The target is an XRE family transcriptional regulator from Bacillota, or possibly one domain of it.

Target sequence: MRLPLHLKWSGPREYDLDDPADRRRVYEIVLREGRSEDVRTYIDPGQLLTMWKELVLPANVRAAWRDYFVLKRGIDPEAPRGGV

The site is mostly helical, combining nonpolar and aromatic side chains with several charged ones. The binder is a 94-residue minibinder that meets it with helices 1 and 2.

Starting binder: NESKDYLKEIIEEEFIIEFVKIVIRLNPDSKYSEEFRKLFLKFRKKFKKEVEKILKKYPDDSDDKKILKKLEKVLDKNMKKLEKEMKKVIKKNQ

Co-folded model of the target and the binder:
């Protein structure tokens, strides 16, 4: 898939979302730079939760999107996942 | 009505996303998270009431695109006010 210029104005803009590394890169870009429609278009909340710990984000960006999950869903993505 | 529930879900989701984006711009050190959360909850309560009021005005067979444009204008107005209050919190604590 190809990101619009307002999200990626330099370097490669084409990504294969079936590639986990490319998917994480797209998510990182959208979470840092995206408009509300970009978040709705490119971010699946379930996928975001599964890759959350692997994302490289500025601390304030990470904290703000953590609050999104708490406010929207009552979920803390930093919490340990399940117990056996 | 399913269509109205769908529009409500879209715009309320957008409200949270817009808040997150403002926090990213205004709170690089994450210092004011509690005060910002309190402001958000106050504004979200008012915004939800305004959304319900607008949705009641439109018949079930109304054009969703037209309703969404109206809802987005109300959202933008509320987000401008919320951002101003968040800036006051920052300035008060500097």
């Amino acid at each position: 898939m190809r990101l619009p210029l307002h999200l990626k104005w330099s370097g490669p803009r084409e990504y294969d979302l079936d590639d986990p590394a490319d998917r994480r890169r797209v998510y990182e870009i959208v979470l840092r730079e995206g408009r509300s429609e970009d978040v709705r278009t490119y971010i699946d909340p379930g996928q975001l939760l599964t890759m959350w710990k692997e994302l490289v984000l500025p601390a304030n960006v990470r904290a703000a999107w953590r609050d999104y999950f708490v406010l929207k869903r009552g979920i803390d993505p930093e919490a340990p996942r399940g117990g056996v | 009505n399913e269509s109205k529930d769908y529009l409500k879900e879209i715009i309320e989701e957008e409200f949270i996303i817009e808040f997150v984006k403002i926090v990213i711009r205004l709170n690089p050190d994450s210092k004011y998270s509690e005060e910002f959360r309190k402001l958000f909850l106050k504004f979200r309560k008012k915004f939800k009431k305004e959304v319900e009021k607008i949705l009641k005005k439109y018949p079930d067979d109304s054009d969703d695109k037209k309703i969404l444009k109206k809802l987005e204008k109300v959202l933008d107005k509320n987000m401008k006010k919320l951002e101003k209050e968040m800036k006051k919190v920052i300035k008060k604590n500097q």

All structures and changes in binding described here are predictions, not measurements. Each step mutates the parent sequence, the best design so far, and is compared with it.

## Step 1: positions 13 and 20

What does E13->W/V20->S do in helix 1?

Prediction: The variant ranks far worse, with no reliable binding pose. In the parent, E13 hydrogen-bonds to target Y68 and forms a salt bridge with K72, while V20 packs against target A64, W65 and Y68. Losing the charge, the nonpolar packing or both could be responsible.

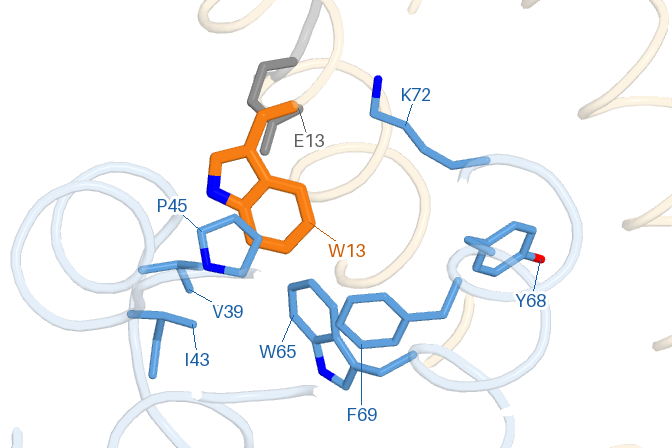
E13->W near target Y68 and K72, with the old side chain gray, the new one orange and target residues blue. These views use one predicted model apiece and draw its polar contacts as dashes; the discussion ignores those that don't recur across predictions.

## Step 2: position 23

How does V23->T in helix 1 fare?

Prediction: It ranks better and becomes the parent sequence. Threonine, similar in size but more polar, only grazes target A64, where valine packed. Binder I17 gains target Y68, and binder K21 hydrogen-bonds to the target's G34 backbone, so the benefit may be indirect.

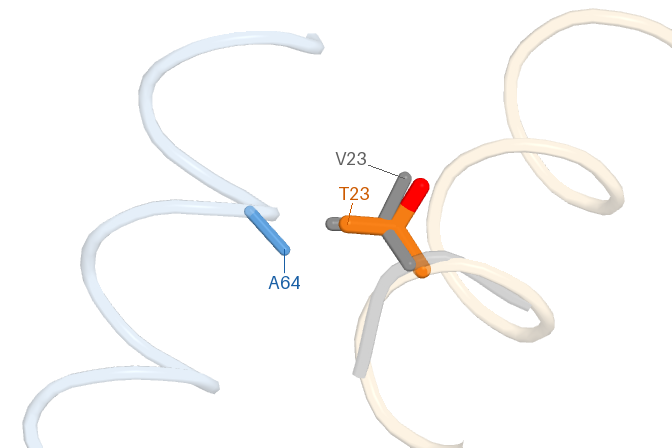
V23->T beside target A64.

## Step 3: positions 16 and 21

What follows from I16->L/K21->L in helix 1?

Prediction: The modelled interaction gets stronger, and both mutations are kept. L16 retains isoleucine's contacts with target Y68, L71 and K72. L21 trades lysine's hydrogen bond for packing on target R35 and S36. Binder I24 gains target W65, while I17 loses Y68. Better nonpolar fit is plausible, but neither mutation can be credited alone.

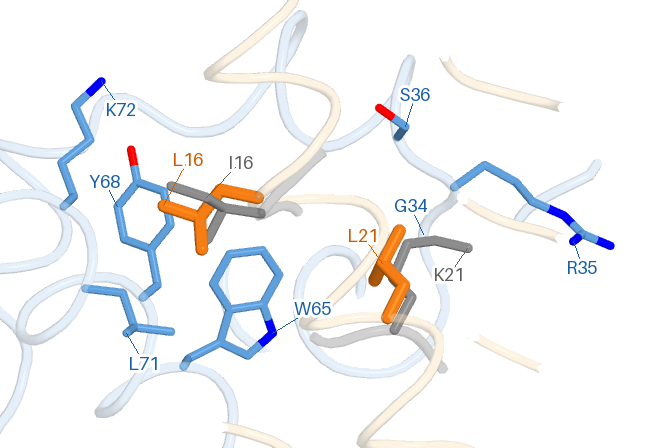
I16->L/K21->L with target R35, S36, Y68, L71 and K72.

## Step 4: positions 25 and 40

What is the effect of R25->M/F40->H, in helices 1 and 2?

Prediction: The pair is expected to reduce affinity sharply. Neither residue at 25 steadily contacts the target. F40 packs on target L71, which the smaller, more polar histidine hardly reaches. Binder L16 also loses L71, V20 loses target Y68, and R37 loses its salt bridge to target D67, suggesting a wider loosening.

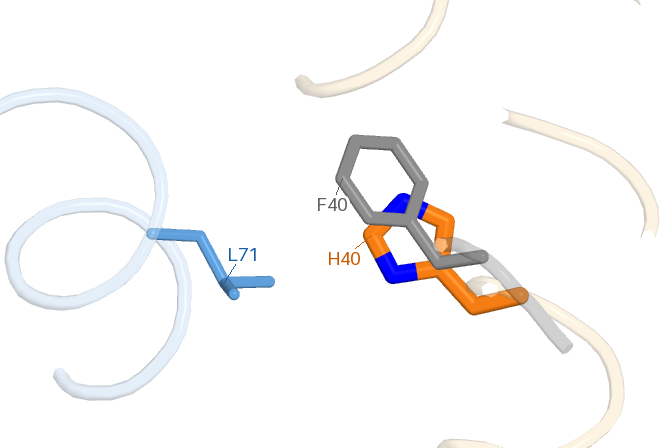
F40->H beside target L71.

## Step 5: positions 16 and 20

How does helix 1 respond to L16->R/V20->Y?

Prediction: This variant ranks far worse, and its placement on the target is uncertain. The parent's L16 and V20 both pack around target Y68. A new charge and a bulky ring may each fit poorly there.

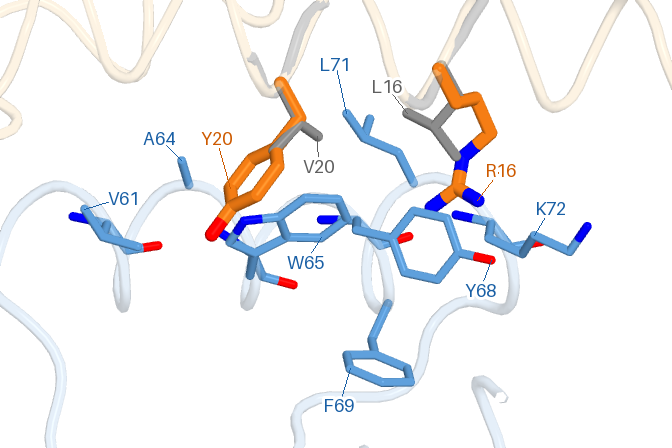
L16->R/V20->Y, laid onto the parent's pose, near target A64, W65, Y68 and L71.

## Step 6: positions 13 and 44

What happens with E13->D/R44->K, in helices 1 and 2?

Prediction: The ranking is about level, so the parent stays. The shorter aspartate keeps the hydrogen bond to target Y68 and the salt bridge to K72. Lysine loses arginine's hydrogen bond to the target's L71 backbone, while binder I17 regains target Y68.

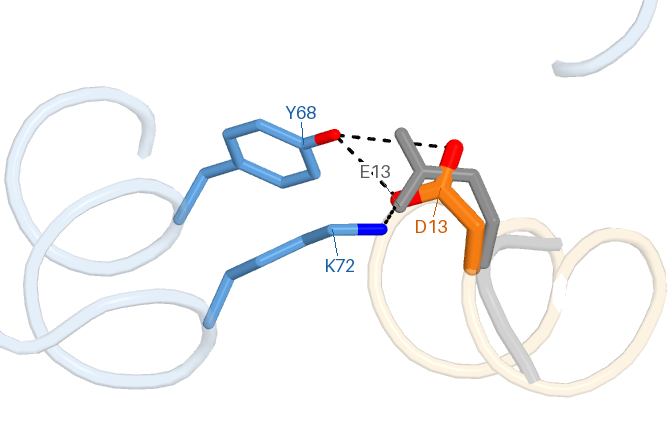
E13->D with target Y68 and K72.

## Step 7: position 17

What does I17->A do in helix 1?

Prediction: It is predicted to destabilize the complex greatly. Isoleucine packs on target S36 and V39, whereas alanine merely brushes W65 and Y68. Although binder L21 gains target W65, the lone methyl group probably leaves a gap in the interface.

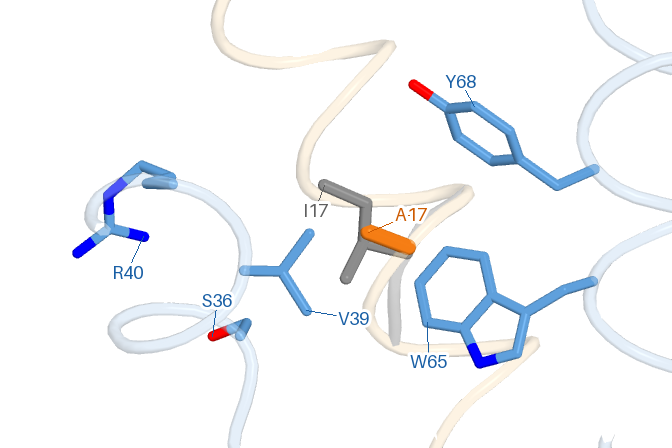
I17->A among target S36, V39, W65 and Y68.

## Step 8: positions 19 and 24

How does F19->Y/I24->V in helix 1 compare?

Prediction: Expected affinity is essentially unchanged, and the parent stays. Tyrosine preserves the ring's packing on target L71. Valine keeps target V61 and the backbone hydrogen bond to N60, but loses A64 and W65. This trimming appears tolerable.

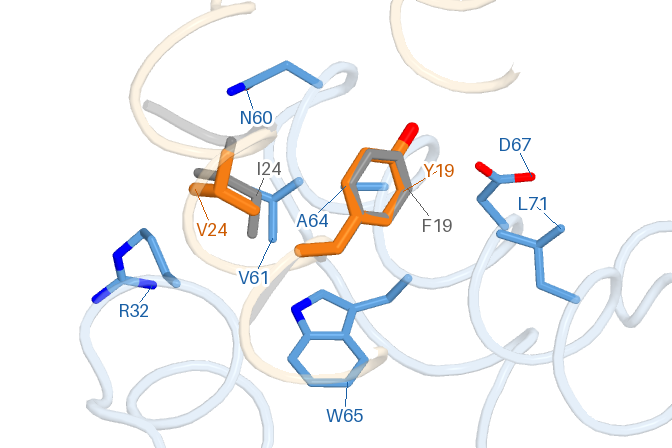
F19->Y/I24->V near target N60, V61, A64 and L71.

## Step 9: positions 19 and 24

What about F19->D/I24->Q?

Prediction: The modelled interaction gets much weaker. D19 loses target L71, as do binder L16 and R44. Q24 adds a hydrogen bond to the target's L31 backbone but, like valine, gives up A64 and W65. Polar side chains seem poor substitutes at one or both of these nonpolar contacts.

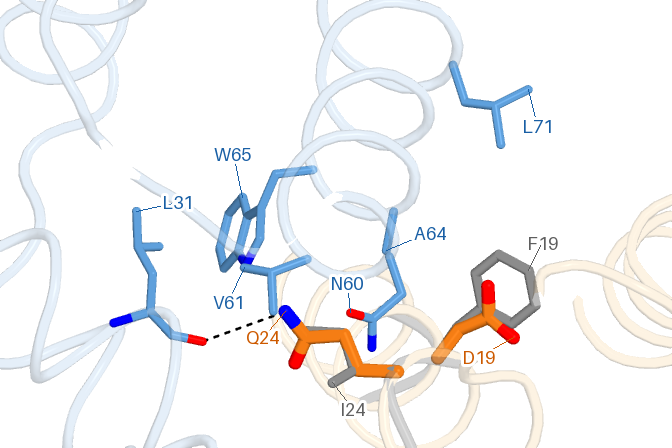
I24->Q/F19->D with target L31, N60, V61 and L71.

## Step 10: positions 27 and 68

What comes of N27->D/L68->M, in a loop and helix 3?

Prediction: The variant ranks about the same and is not kept. Either residue at 27 only skims target N60, and binder position 68 has no steady target contact before or after.

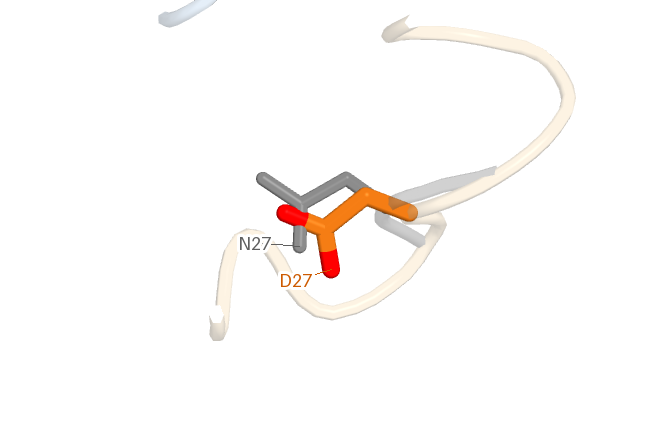
N27->D, with no target residue close enough to draw.

## Step 11: positions 18 and 20

Where does E18->A/V20->L in helix 1 rank?

Prediction: It ranks worse. Position 18 hardly meets target S36 either way, and L20 contacts the same target A64, W65 and Y68 as valine. Binder I17 gains W65 and Y68, while R44 loses its hydrogen bond to target L71. The larger leucine might shift the binder, but the contacts give no clear explanation.

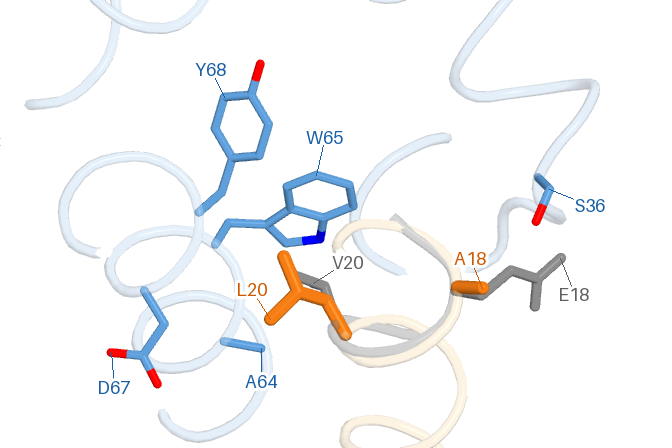
E18->A/V20->L near target S36, A64, W65 and Y68.

## Step 12: positions 19 and 37

What does F19->V/R37->Y do across helices 1 and 2?

Prediction: A large reduction in affinity is expected. Both parent residues pack on target L71; valine loses steady contact, and tyrosine scarcely reaches it. The salt bridge to target D67 also goes. As in steps 4 and 9, poorer coverage of L71 accompanies the drop.

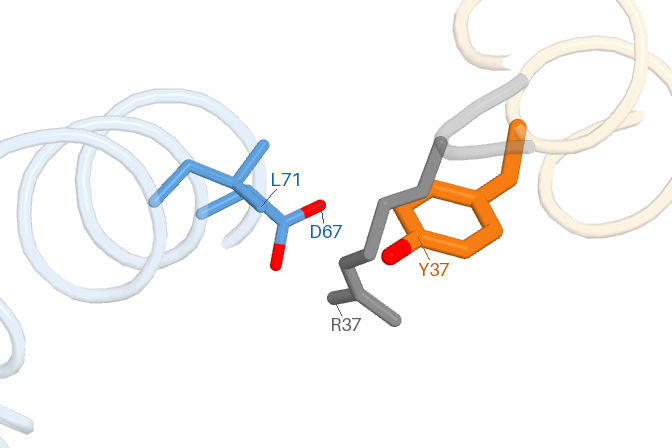
R37->Y beside target D67 and L71.

## Step 13: positions 14 and 21

How does E14->P/L21->F in helix 1 fare?

Prediction: The modelled interaction holds roughly steady, and the parent stays. Proline removes the salt bridge to target R40 and can strain a helix. F21 extends from target R35 to G34, V39 and W65, though it leaves S36 and binder I24 loses W65. Gains and losses may cancel.

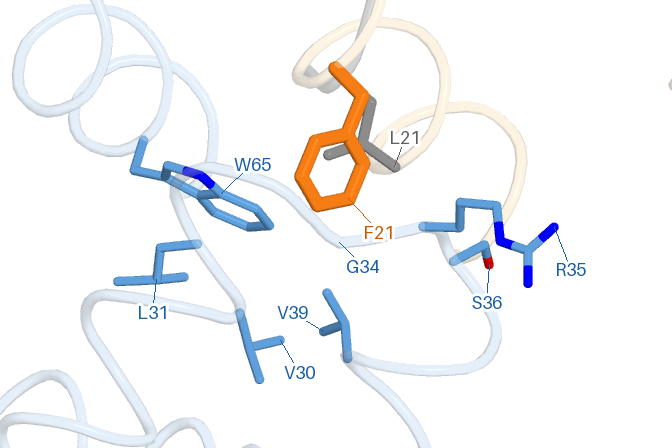
L21->F among target G34, R35, V39 and W65.

## Step 14: positions 13 and 21

What follows from E13->D/L21->Y in helix 1?

Prediction: The pair is predicted to stabilize the complex and enters the parent sequence. D13 keeps glutamate's contacts with target Y68 and K72. Y21 packs on target G34, R35, V39 and W65, as phenylalanine does, and adds a hydrogen bond to the V30 backbone. Binder I17 gains W65 and Y68, while I24 loses W65. The anchored ring is a plausible contributor, though neither mutation is tested alone.

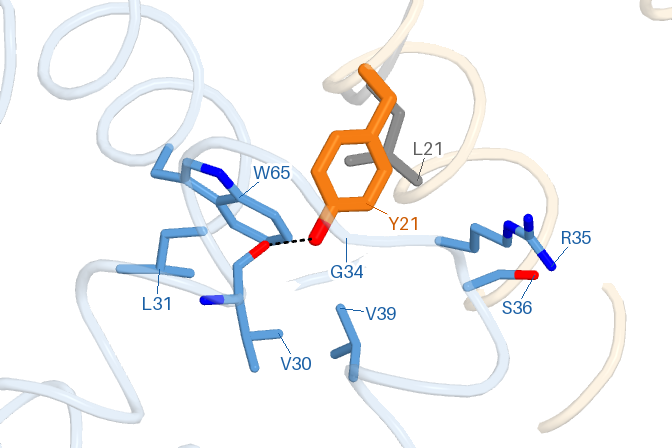
L21->Y with target V30, G34, R35, V39 and W65.

## Step 15: position 28

What does P28->H do in the binder's loop?

Prediction: The ranking hardly moves, so proline stays. Both residues only graze target N60, which suggests little role in binding.

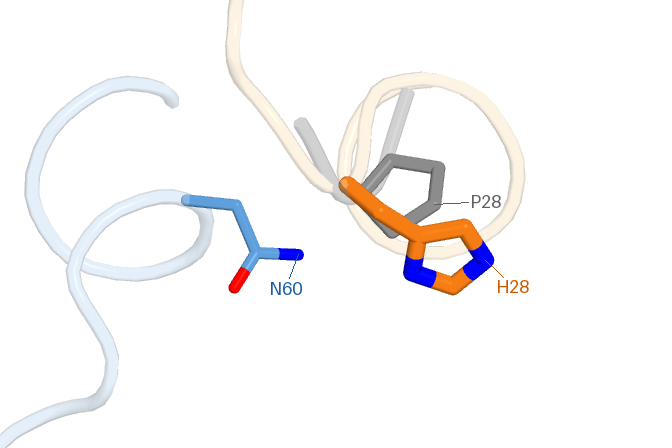
P28->H near target N60.

## Step 16: position 37

What is the effect of R37->I in helix 2?

Prediction: No clear change in affinity is expected, and arginine stays. In this parent, R37 packs on target L71 without a salt bridge to D67; isoleucine packs on D67 instead. The charge appears dispensable here.

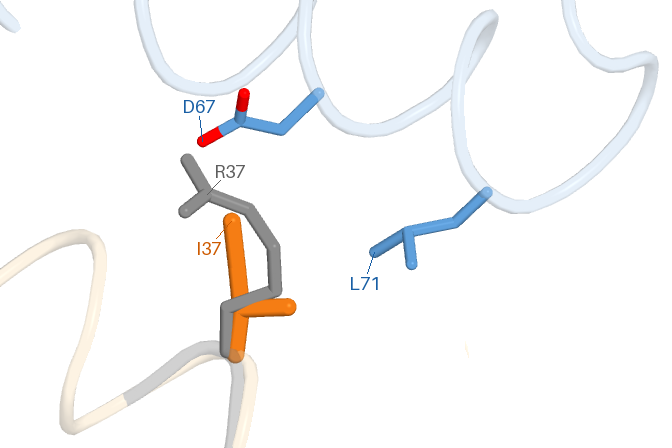
R37->I beside target D67 and L71.

## Step 17: positions 9 and 14

How does E9->D/E14->I in helix 1 compare?

Prediction: It ranks about level and is not adopted. Position 9 loses a faint contact with target K72. I14 packs on target R40 in place of glutamate's salt bridge. Binder D13 gives up packing on target Y68 but pairs with R40, perhaps compensating.

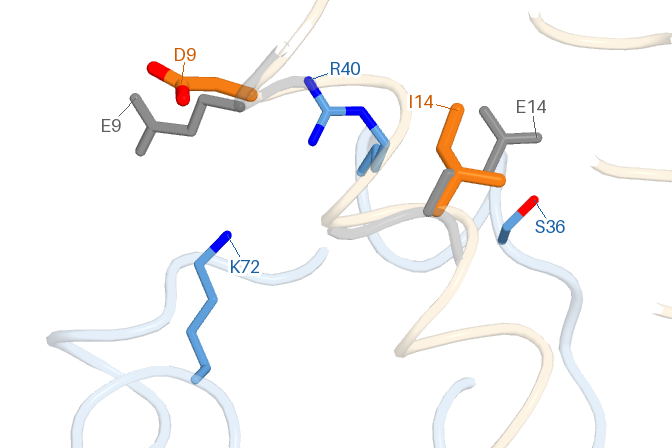
E9->D/E14->I near target S36, R40 and K72.

## What this target wants

The best design comes from step 14 and carries E13->D, I16->L, K21->Y and V23->T. It ranks far better than the start, with a confidently predicted interface.

Final binder: NESKDYLKEIIEDEFLIEFVYITIRLNPDSKYSEEFRKLFLKFRKKFKKEVEKILKKYPDDSDDKKILKKLEKVLDKNMKKLEKEMKKVIKKNQ

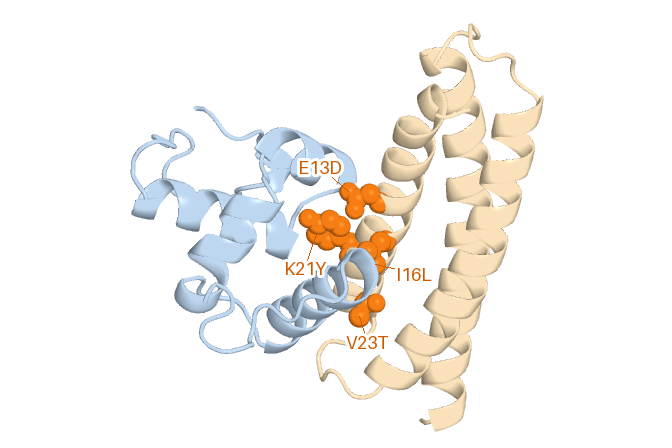
The final complex, with the target pale blue, the binder pale orange and the side chains that differ from the start as orange spheres.

The predictions favor a nonpolar face on binder helix 1: leucine at 16, isoleucine at 17, compact valine at 20 and isoleucine or valine at 24, together covering target V39, V61, A64, W65 and Y68. They also favor threonine at 23, an acid at 13 facing target Y68 and K72, and tyrosine at 21 reaching the target's V30 backbone. Aromatic rings at binder 19 and 40 appear to suit the region around target L71. Binder positions 14, 27, 28 and 37 accept some substitutions.

The clearest mutation to avoid is shrinking binder I17 to alanine. Paired mutations also caution against replacing V20, adding charge at 16 or 19, and stripping packing from target L71.